A tryptophan sits on one of the helices of this target, a DUF2384 domain-containing protein from Alcaligenaceae, and a nanobody is modelled against the surface around it. Every structure and outcome here is a computed prediction, and none comes from a binding experiment.

Target sequence: MTESQRVSSIKAGLQTIWADAIKNAFEVSSPNMLVLMNLSSSTLERRRKSAQPLDLVASERLDRIASVALMAEGVFEDQEAAARWMSSSNVALGGDAPVMLCETELGARQVRRVLNALEWGGVV

Starting nanobody: EVQLVESGGGQVETGGSLRLSCQASGSISSRYPMAWFRQRPGKEREFVATIQGFRGSTTYGSSVKGRFTISRDNAKSTVYLQMNSLKPEDTAVYYCYAGSISSYSWGQGTQVTVSS

Predicted structure:
Amino acid sequence: MTESQRVSSIKAGLQTIWADAIKNAFEVSSPNMLVLMNLSSSTLERRRKSAQPLDLVASERLDRIASVALMAEGVFEDQEAAARWMSSSNVALGGDAPVMLCETELGARQVRRVLNALEWGGVV
Amino acid sequence: EVQLVESGGGQVETGGSLRLSCQASGSISSRYPMAWFRQRPGKEREFVATIQGFRGSTTYGSSVKGRFTISRDNAKSTVYLQMNSLKPEDTAVYYCYAGSISSYSWGQGTQVTVSS
């Protein structure tokens, strides 16, 4: 998928089933999932029920989490191991779970730096 | 773009069963969710079921839980909806929702009619 295609998908808005996918894959609590989506529980459920897409901010966050998760899958070469890593408290990240750091681009950059270090042994 | 071809709709008596299929024209990543929605007469489109690509977990709308089962065959890029113990309130156009690498698409819909 080209960067242009990704931008178009994000602008059109992702369906809420992507939020469900992230929540289930990384065992994100319901409160934390609402933090990531910046939505109330009632708004998320209404959008799911009526097939309304998420807004730009939520869609970008989901895309960012998915992108980092794909990187983790490449590093670990194991979907389950990558999911456990993404969802677990991590000392190298100050005790935060990688999935929750992806709420911001700066947090995601930190996660990507740790993944690069794991893959290359500190080689840049 | 992904083209979705739905099948398996039709007329059935209350208490009966139907199995819906939705096949994508192209490859859909095994990690992406697939879903079914429906639109009952005079109502807005509503969520029926979704199945995740990772770990395969499923979620159902409250009105269908326990009666409907969603499943997928990633090798065939196909999602299924097994509908058991059908009721007249299940009468609707059923829509497949699935994505390609560039965007998600809706199927054309298949009519399910449950007679008393």

Residues are numbered sequentially along each chain, not by an antibody scheme. The tryptophan is the target's Trp18, and the nanobody's Tyr32, Pro33 and Tyr104 start out against it. Each candidate changes the nanobody and is compared with the best design so far.

What happens with Phe54Leu, in CDR2?

Result: Predicted affinity is about the same. The phenylalanine lies against the target's Ala25, Gln79, Glu80 and Ala83, while the smaller leucine keeps only Ala25. The ring's extra reach appears to add little, and the starting design stays.

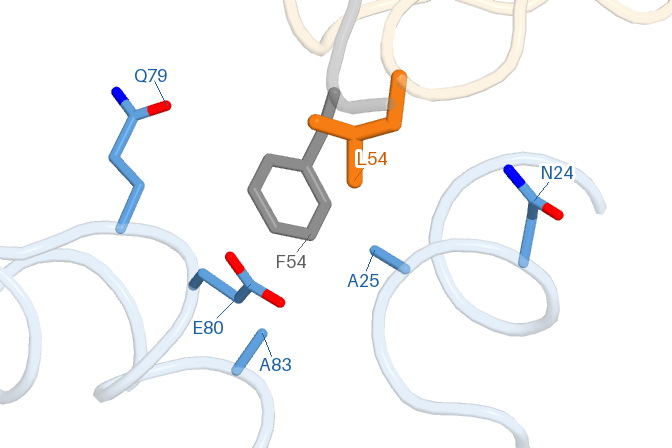
Phe54Leu near the target's Ala25, Gln79, Glu80 and Ala83, with the old side chain gray, the new one orange and target residues blue. Each close-up shows one of several predicted models, with close polar atoms joined by dashes; the text counts only contacts that most of the models share.

How does Ala35Met + Tyr97Thr fare, pairing CDR1 and CDR3 changes?

Result: The modelled interface deteriorates sharply. Both original residues touch the target's Ile17, and the tyrosine also meets Gln15. The candidate has no reliable bound position, so crowding by methionine and loss of the ring are only possible explanations. Neither change is kept.

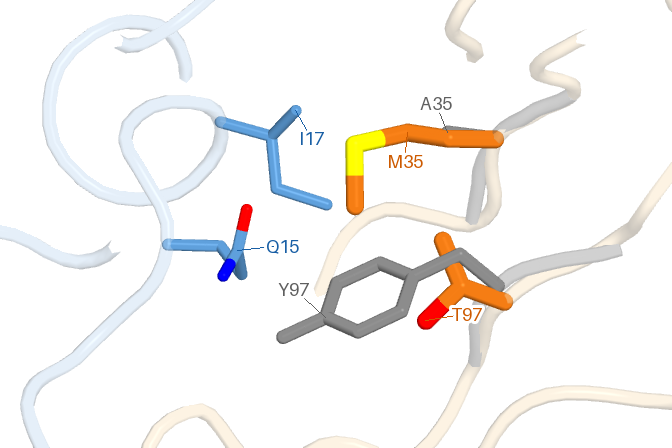
Ala35Met + Tyr97Thr overlaid on the earlier design's pose, beside the target's Gln15 and Ile17.

What does Gln52Thr do in CDR2?

Result: The modelled interaction gets stronger. Glutamine rests on the target's Ala21 and Asn24 and hydrogen-bonds to the Ala21 backbone. Threonine touches the same residues but bonds to Asn24 instead, and the nanobody's Ser57 now nestles against Asn24 too. A shorter, less flexible side chain may fit this helix face more easily. Thr52 is carried forward.

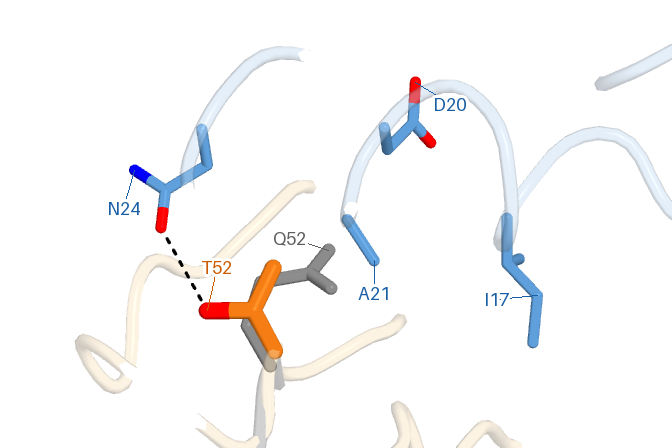
Gln52Thr with the target's Asp20, Ala21 and Asn24.

And Phe54Thr, a small polar residue in place of the CDR2 ring?

Result: Predicted affinity hardly moves. Threonine gives up the ring's packing and only grazes the target's Gln79, again suggesting that this position contributes little. Phe54 stays.

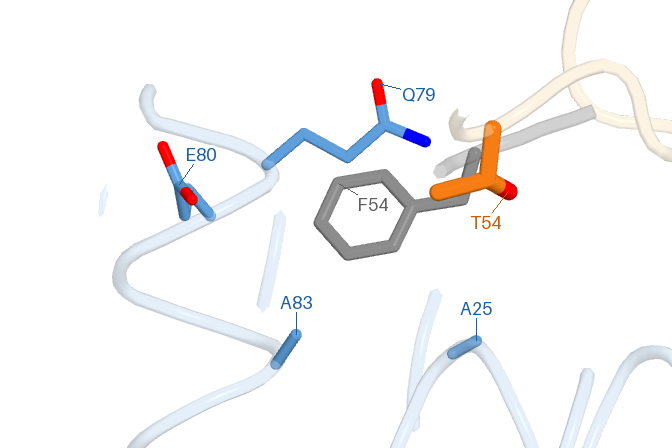
Phe54Thr among the target's Ala25, Gln79, Glu80 and Ala83.

What comes of Arg31Phe, in CDR1?

Result: Predicted affinity is higher. Arginine forms a salt bridge with the target's Glu73 and lies along Leu70 and Gln79. Phenylalanine still touches Glu73 and Gln79 but also reaches Ala25, Phe26 and Ala69, while the nanobody's Ser30 gains a hydrogen bond to Gln79. Covering this nonpolar patch is probably worth more than the salt bridge, which must compete with water. Phe31 joins the design.

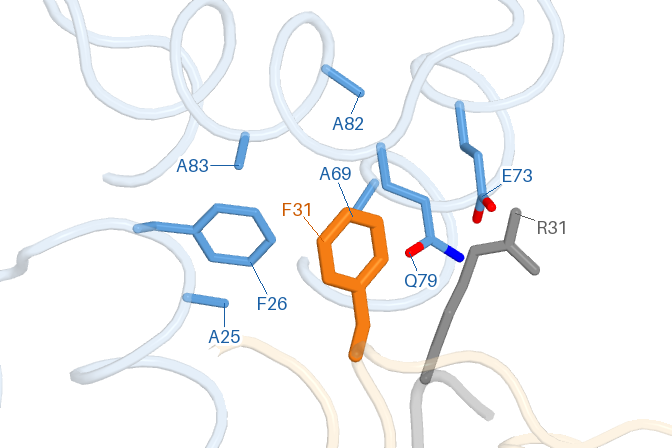
Arg31Phe beside the target's Ala25, Phe26, Ala69, Glu73 and Gln79.

What is the effect of Tyr104Phe, which removes a CDR3 hydroxyl?

Result: The modelled interaction is essentially unchanged. The ring trades the target's Trp18 for Ser9 and Leu14, perhaps exchanging one modest contact for a comparable one. Tyr104 is retained.

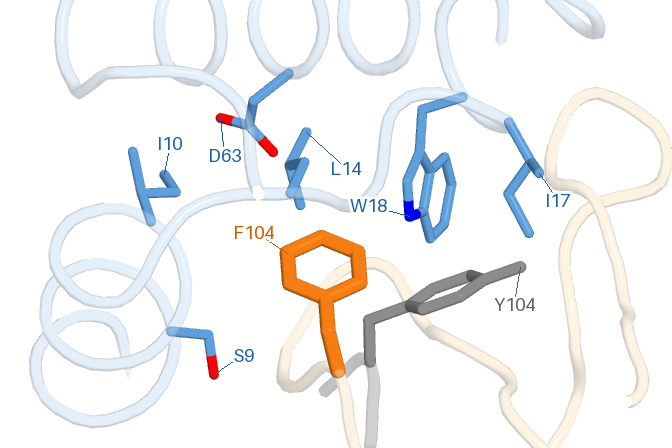
Tyr104Phe near the target's Ser9, Leu14 and Trp18.

How does Arg55Lys compare, in CDR2?

Result: Predicted affinity holds level. Arginine forms salt bridges with the target's Glu27 and Glu80 and hydrogen-bonds to the Asn24 backbone, though it also sits near the positive Arg84. Lysine keeps only the Glu27 bridge, which may be enough. The design keeps Arg55.

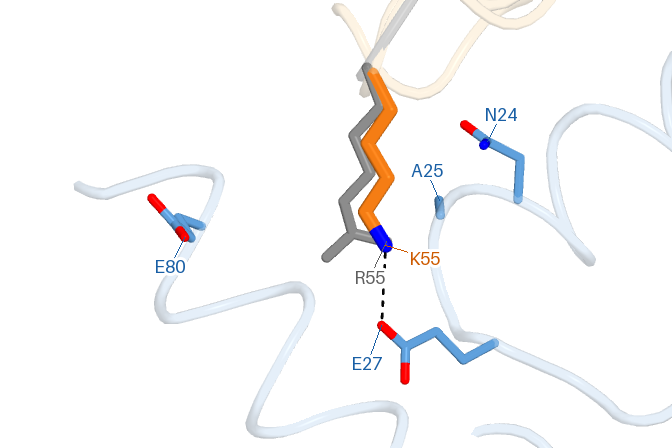
Arg55Lys with the target's Asn24, Glu27 and Glu80.

What does Phe54Leu do with Thr52 and Phe31 in place?

Result: There is no real difference in predicted affinity. Leucine again holds the target's Ala25 and lets go of Gln79, Glu80 and Ala83. The position seems just as tolerant in this setting, and the change is set aside.

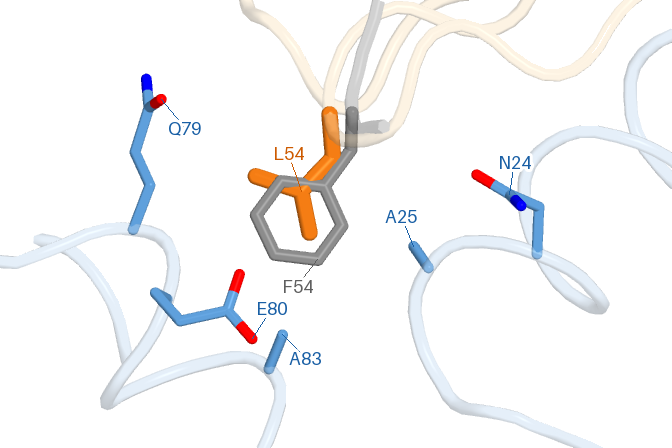
Phe54Leu beside the target's Ala25, Gln79, Glu80 and Ala83.

What about Ser29Glu + Arg55Asp, adding acids to CDR1 and CDR2?

Result: The modelled interaction stays about as strong. Ser29 only brushes the target's Leu70 and Glu73, whereas glutamate settles against Leu70. Aspartate at 55 loses the salt bridges to the target's Glu27 and Glu80 and finds no lasting partner. The contacts do not explain why that costs so little, although the two changes could offset each other. Neither is adopted.

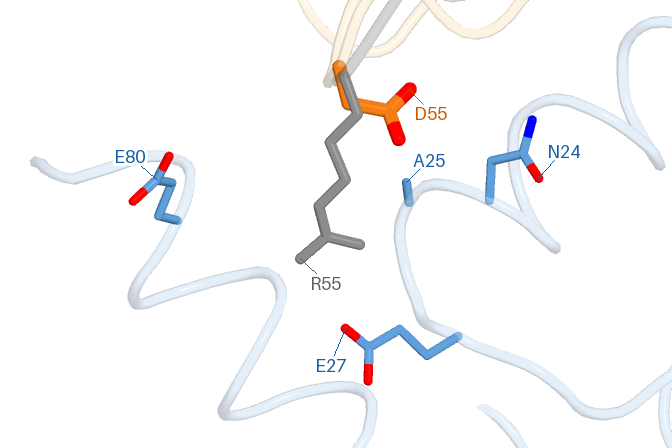
Arg55Asp near the target's Asn24, Glu27 and Glu80.

Where does Thr59Arg + Ser102Gly lead?

Result: The modelled interface improves. In CDR2, Thr59 has no consistent partner, but arginine reaches the target's Asp20 for a salt bridge and lies against Arg48 despite their like charges. In CDR3, glycine gives up serine's contact with the target's Met1 and its backbone hydrogen bond to Arg6, while neighbouring Ile101 gains contact with the target's Ser67. Either the new charge pair or a more flexible loop could be responsible, and both changes go forward.

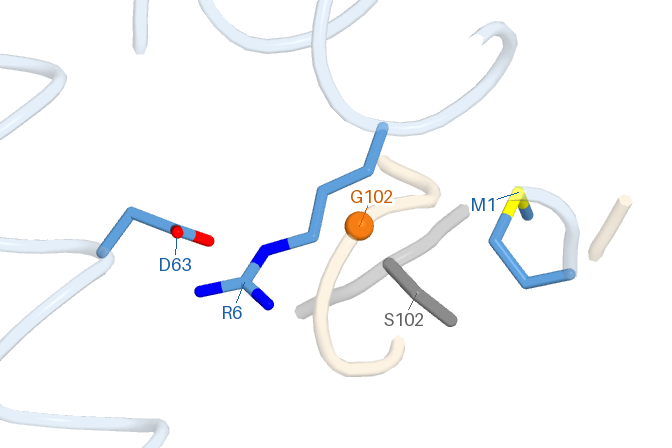
Ser102Gly with the target's Met1, Arg6 and Asp63.

How does the design respond to Tyr97Ser, in CDR3?

Result: Predicted affinity is much lower. Tyrosine covers the target's Gln15 and Ile17, while serine makes no stable contact. This single change suggests that the large ring fills space a small side chain cannot, which would also fit the earlier candidate carrying Thr97. Tyr97 stays.

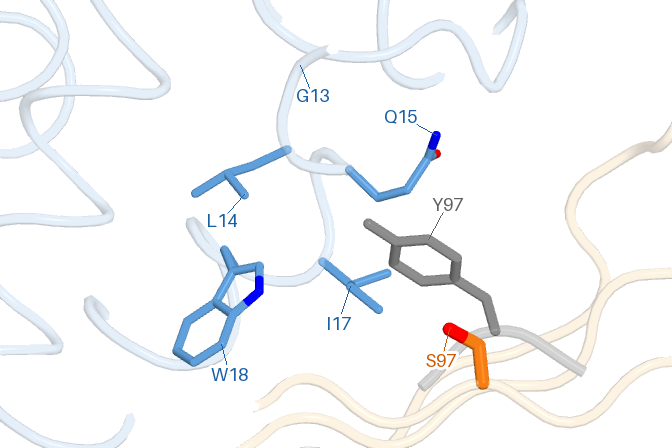
Tyr97Ser beside the target's Gln15, Ile17 and Trp18.

What follows from Phe31Lys, in CDR1?

Result: The modelled interaction gets far weaker. The ring's contacts with the target's Ala25, Phe26, Ala69 and Glu73 have no dependable counterpart, because the candidate cannot be placed with confidence. A flexible, charged side chain presumably suits this largely nonpolar patch poorly, even with Glu73 nearby. Phe31 remains.

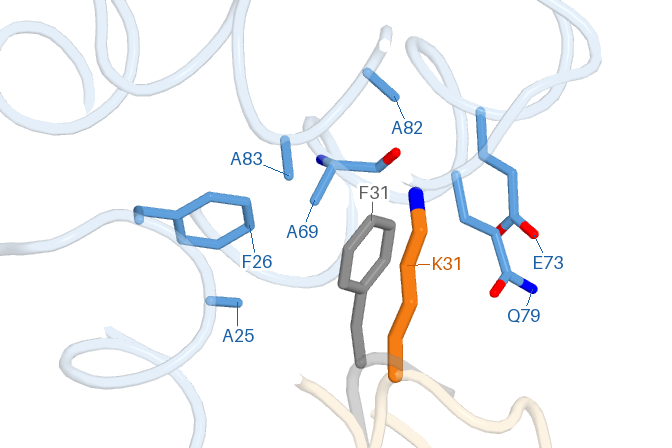
Phe31Lys overlaid on the earlier design's pose, near the target's Ala25, Phe26, Ala69 and Glu73.

What does the pair Ser57Tyr + Tyr104His bring?

Result: Predicted affinity rises. In CDR2, Ser57 touches only the target's Asn24, while tyrosine spans Asn24 and Asp20 and hydrogen-bonds to the latter. In CDR3, Tyr104 by now rests on the target's Leu14 and Trp18 and bonds to Asp63. Histidine keeps Leu14 and turns to Ser9, bonding to its backbone.

Elsewhere, the nanobody's Tyr32 and Arg45 gain hydrogen bonds to the backbones of the target's Ala66 and Ala51, respectively, while its Thr52 loses hold of Asn24. With such widespread adjustment, the credit belongs to the pair, and both changes are kept.

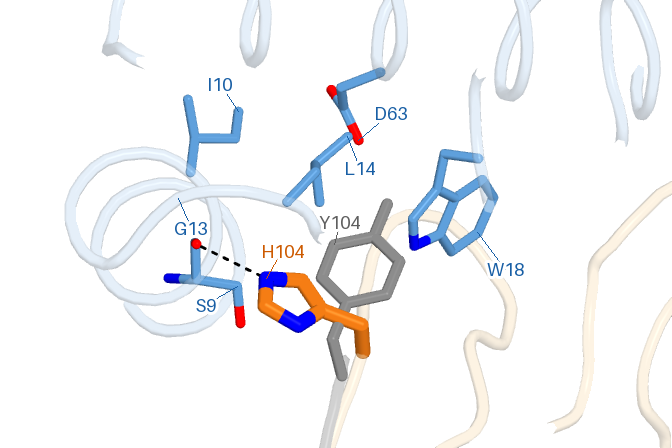
Tyr104His among the target's Ser9, Leu14, Trp18 and Asp63.

How does Phe31Tyr + His104Ala compare?

Result: The modelled interface neither improves nor deteriorates noticeably. Tyrosine keeps the ring against the target's Phe26, Ala69, Glu73 and Gln79 and adds a hydrogen bond to the Gln79 backbone, but loses Ala25, Ala82 and Ala83. Alanine at 104 leaves the target's Ser9 and Leu14 for Trp18. Both swaps appear tolerable, at least together, but the best design so far stands.

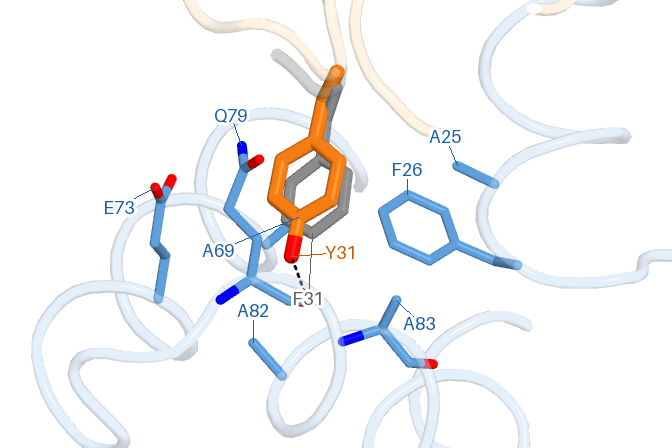
Phe31Tyr near the target's Phe26, Ala69, Glu73 and Gln79.

What is the outcome of Arg55Glu, in CDR2?

Result: Predicted affinity drops steeply. The salt bridges to the target's Glu27 and Glu80 disappear, glutamate finds no regular partner, and the nanobody's Tyr32 and Phe47 lose hydrogen bonds to the target's backbone. Repulsion between acids is plausible, yet Asp55 is tolerated alongside Glu29 in an earlier design, so charge alone cannot be the explanation. Side-chain length or the surrounding changes may matter. Arg55 stays.

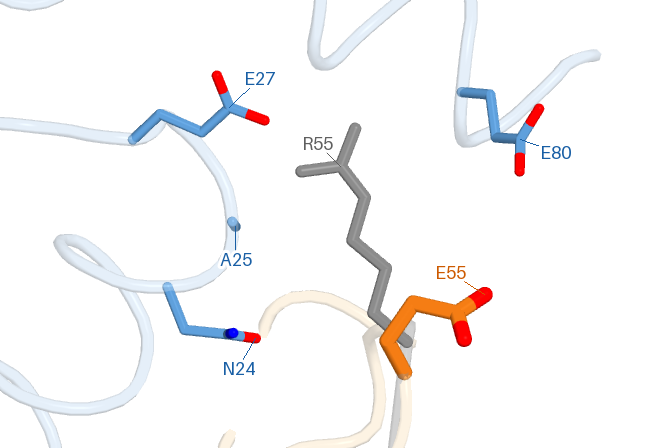
Arg55Glu facing the target's Glu27 and Glu80.

What happens when Phe31Arg restores the starting CDR1 residue?

Result: The modelled interaction is much weaker. Arginine regains its salt bridge with the target's Glu73 and touches Leu70, but abandons the patch around Ala25, Phe26 and Ala69. Next door, the nanobody's Tyr32 loses its grip on the target's Ala66. As with lysine, a positive charge seems a poor substitute for the ring, and Phe31 is retained.

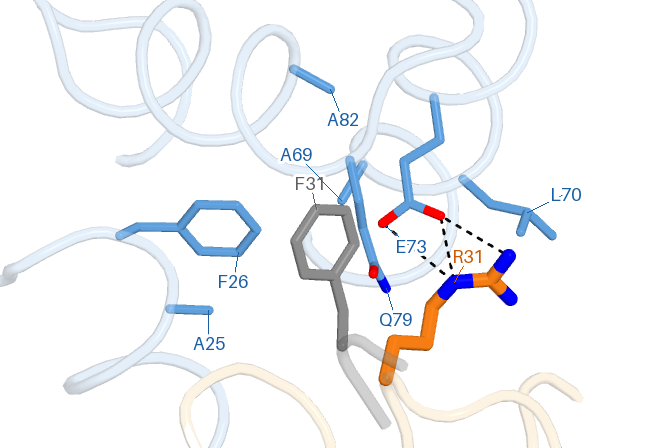
Phe31Arg with the target's Ala25, Phe26, Ala69, Leu70 and Glu73.

What does Tyr57Asp do in CDR2?

Result: Predicted affinity is lower. Aspartate hydrogen-bonds to the target's Asn24 but loses tyrosine's packing and its bond to Asp20. The nanobody's Thr52 picks up contacts with both of those residues, evidently without making up the loss. A short acid likely covers too little surface and sits uneasily near Asp20, so Tyr57 stays.

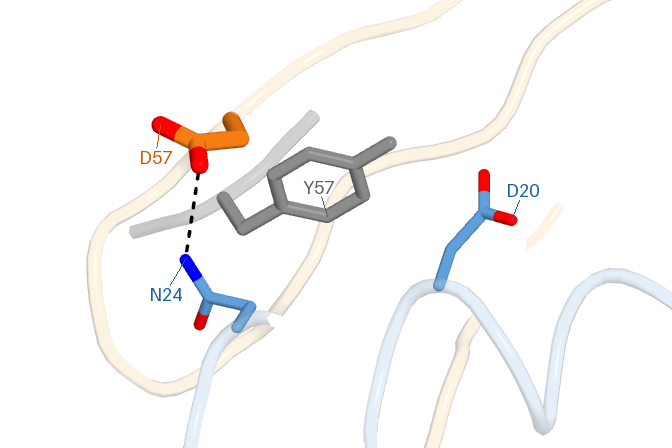
Tyr57Asp beside the target's Asp20 and Asn24.

The best design overall carries Arg31Phe + Gln52Thr + Ser57Tyr + Thr59Arg + Ser102Gly + Tyr104His. Its predicted affinity is far higher than the starting nanobody's, and its interface is modelled with confidence.

Final nanobody: EVQLVESGGGQVETGGSLRLSCQASGSISSFYPMAWFRQRPGKEREFVATITGFRGYTRYGSSVKGRFTISRDNAKSTVYLQMNSLKPEDTAVYYCYAGSIGSHSWGQGTQVTVSS

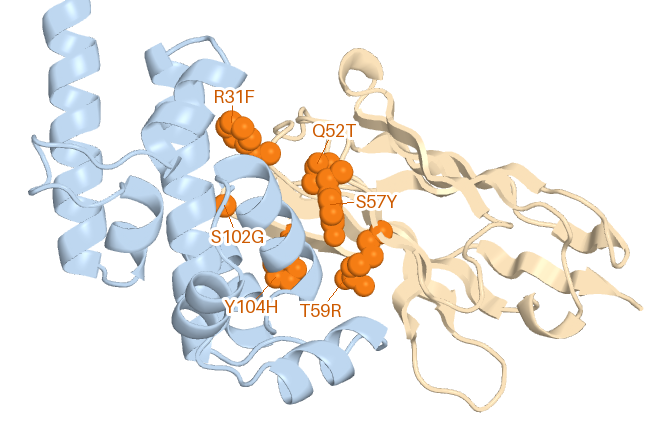
The whole final complex, with the target pale blue, the nanobody pale orange and side chains that differ from the start as orange spheres.

Above all, the predictions favor aromatic rings at nanobody positions 31 and 97. Phe31 covers the target's patch around Ala25, Phe26 and Ala69, and Tyr97 lies against Gln15, Ile17 and Trp18. The nanobody's Tyr32 and Pro33 also rest on Trp18, and its framework meets the target's Lys49 and Ala51, though no candidate changes those residues.

Along the target's Asp20, Ala21 and Asn24, the predictions favor a compact threonine at 52, a hydrogen-bonding tyrosine at 57 and an arginine at 59. The last two arrive paired with His104 and Gly102, respectively, so their individual gains are uncertain. Arginine or lysine at 55 suits the target's Glu27, while position 54 accepts smaller residues and 104 appears permissive.

The changes to avoid, by these predictions, are lysine or arginine at 31, a small side chain at 97, aspartate at 57 and glutamate at 55.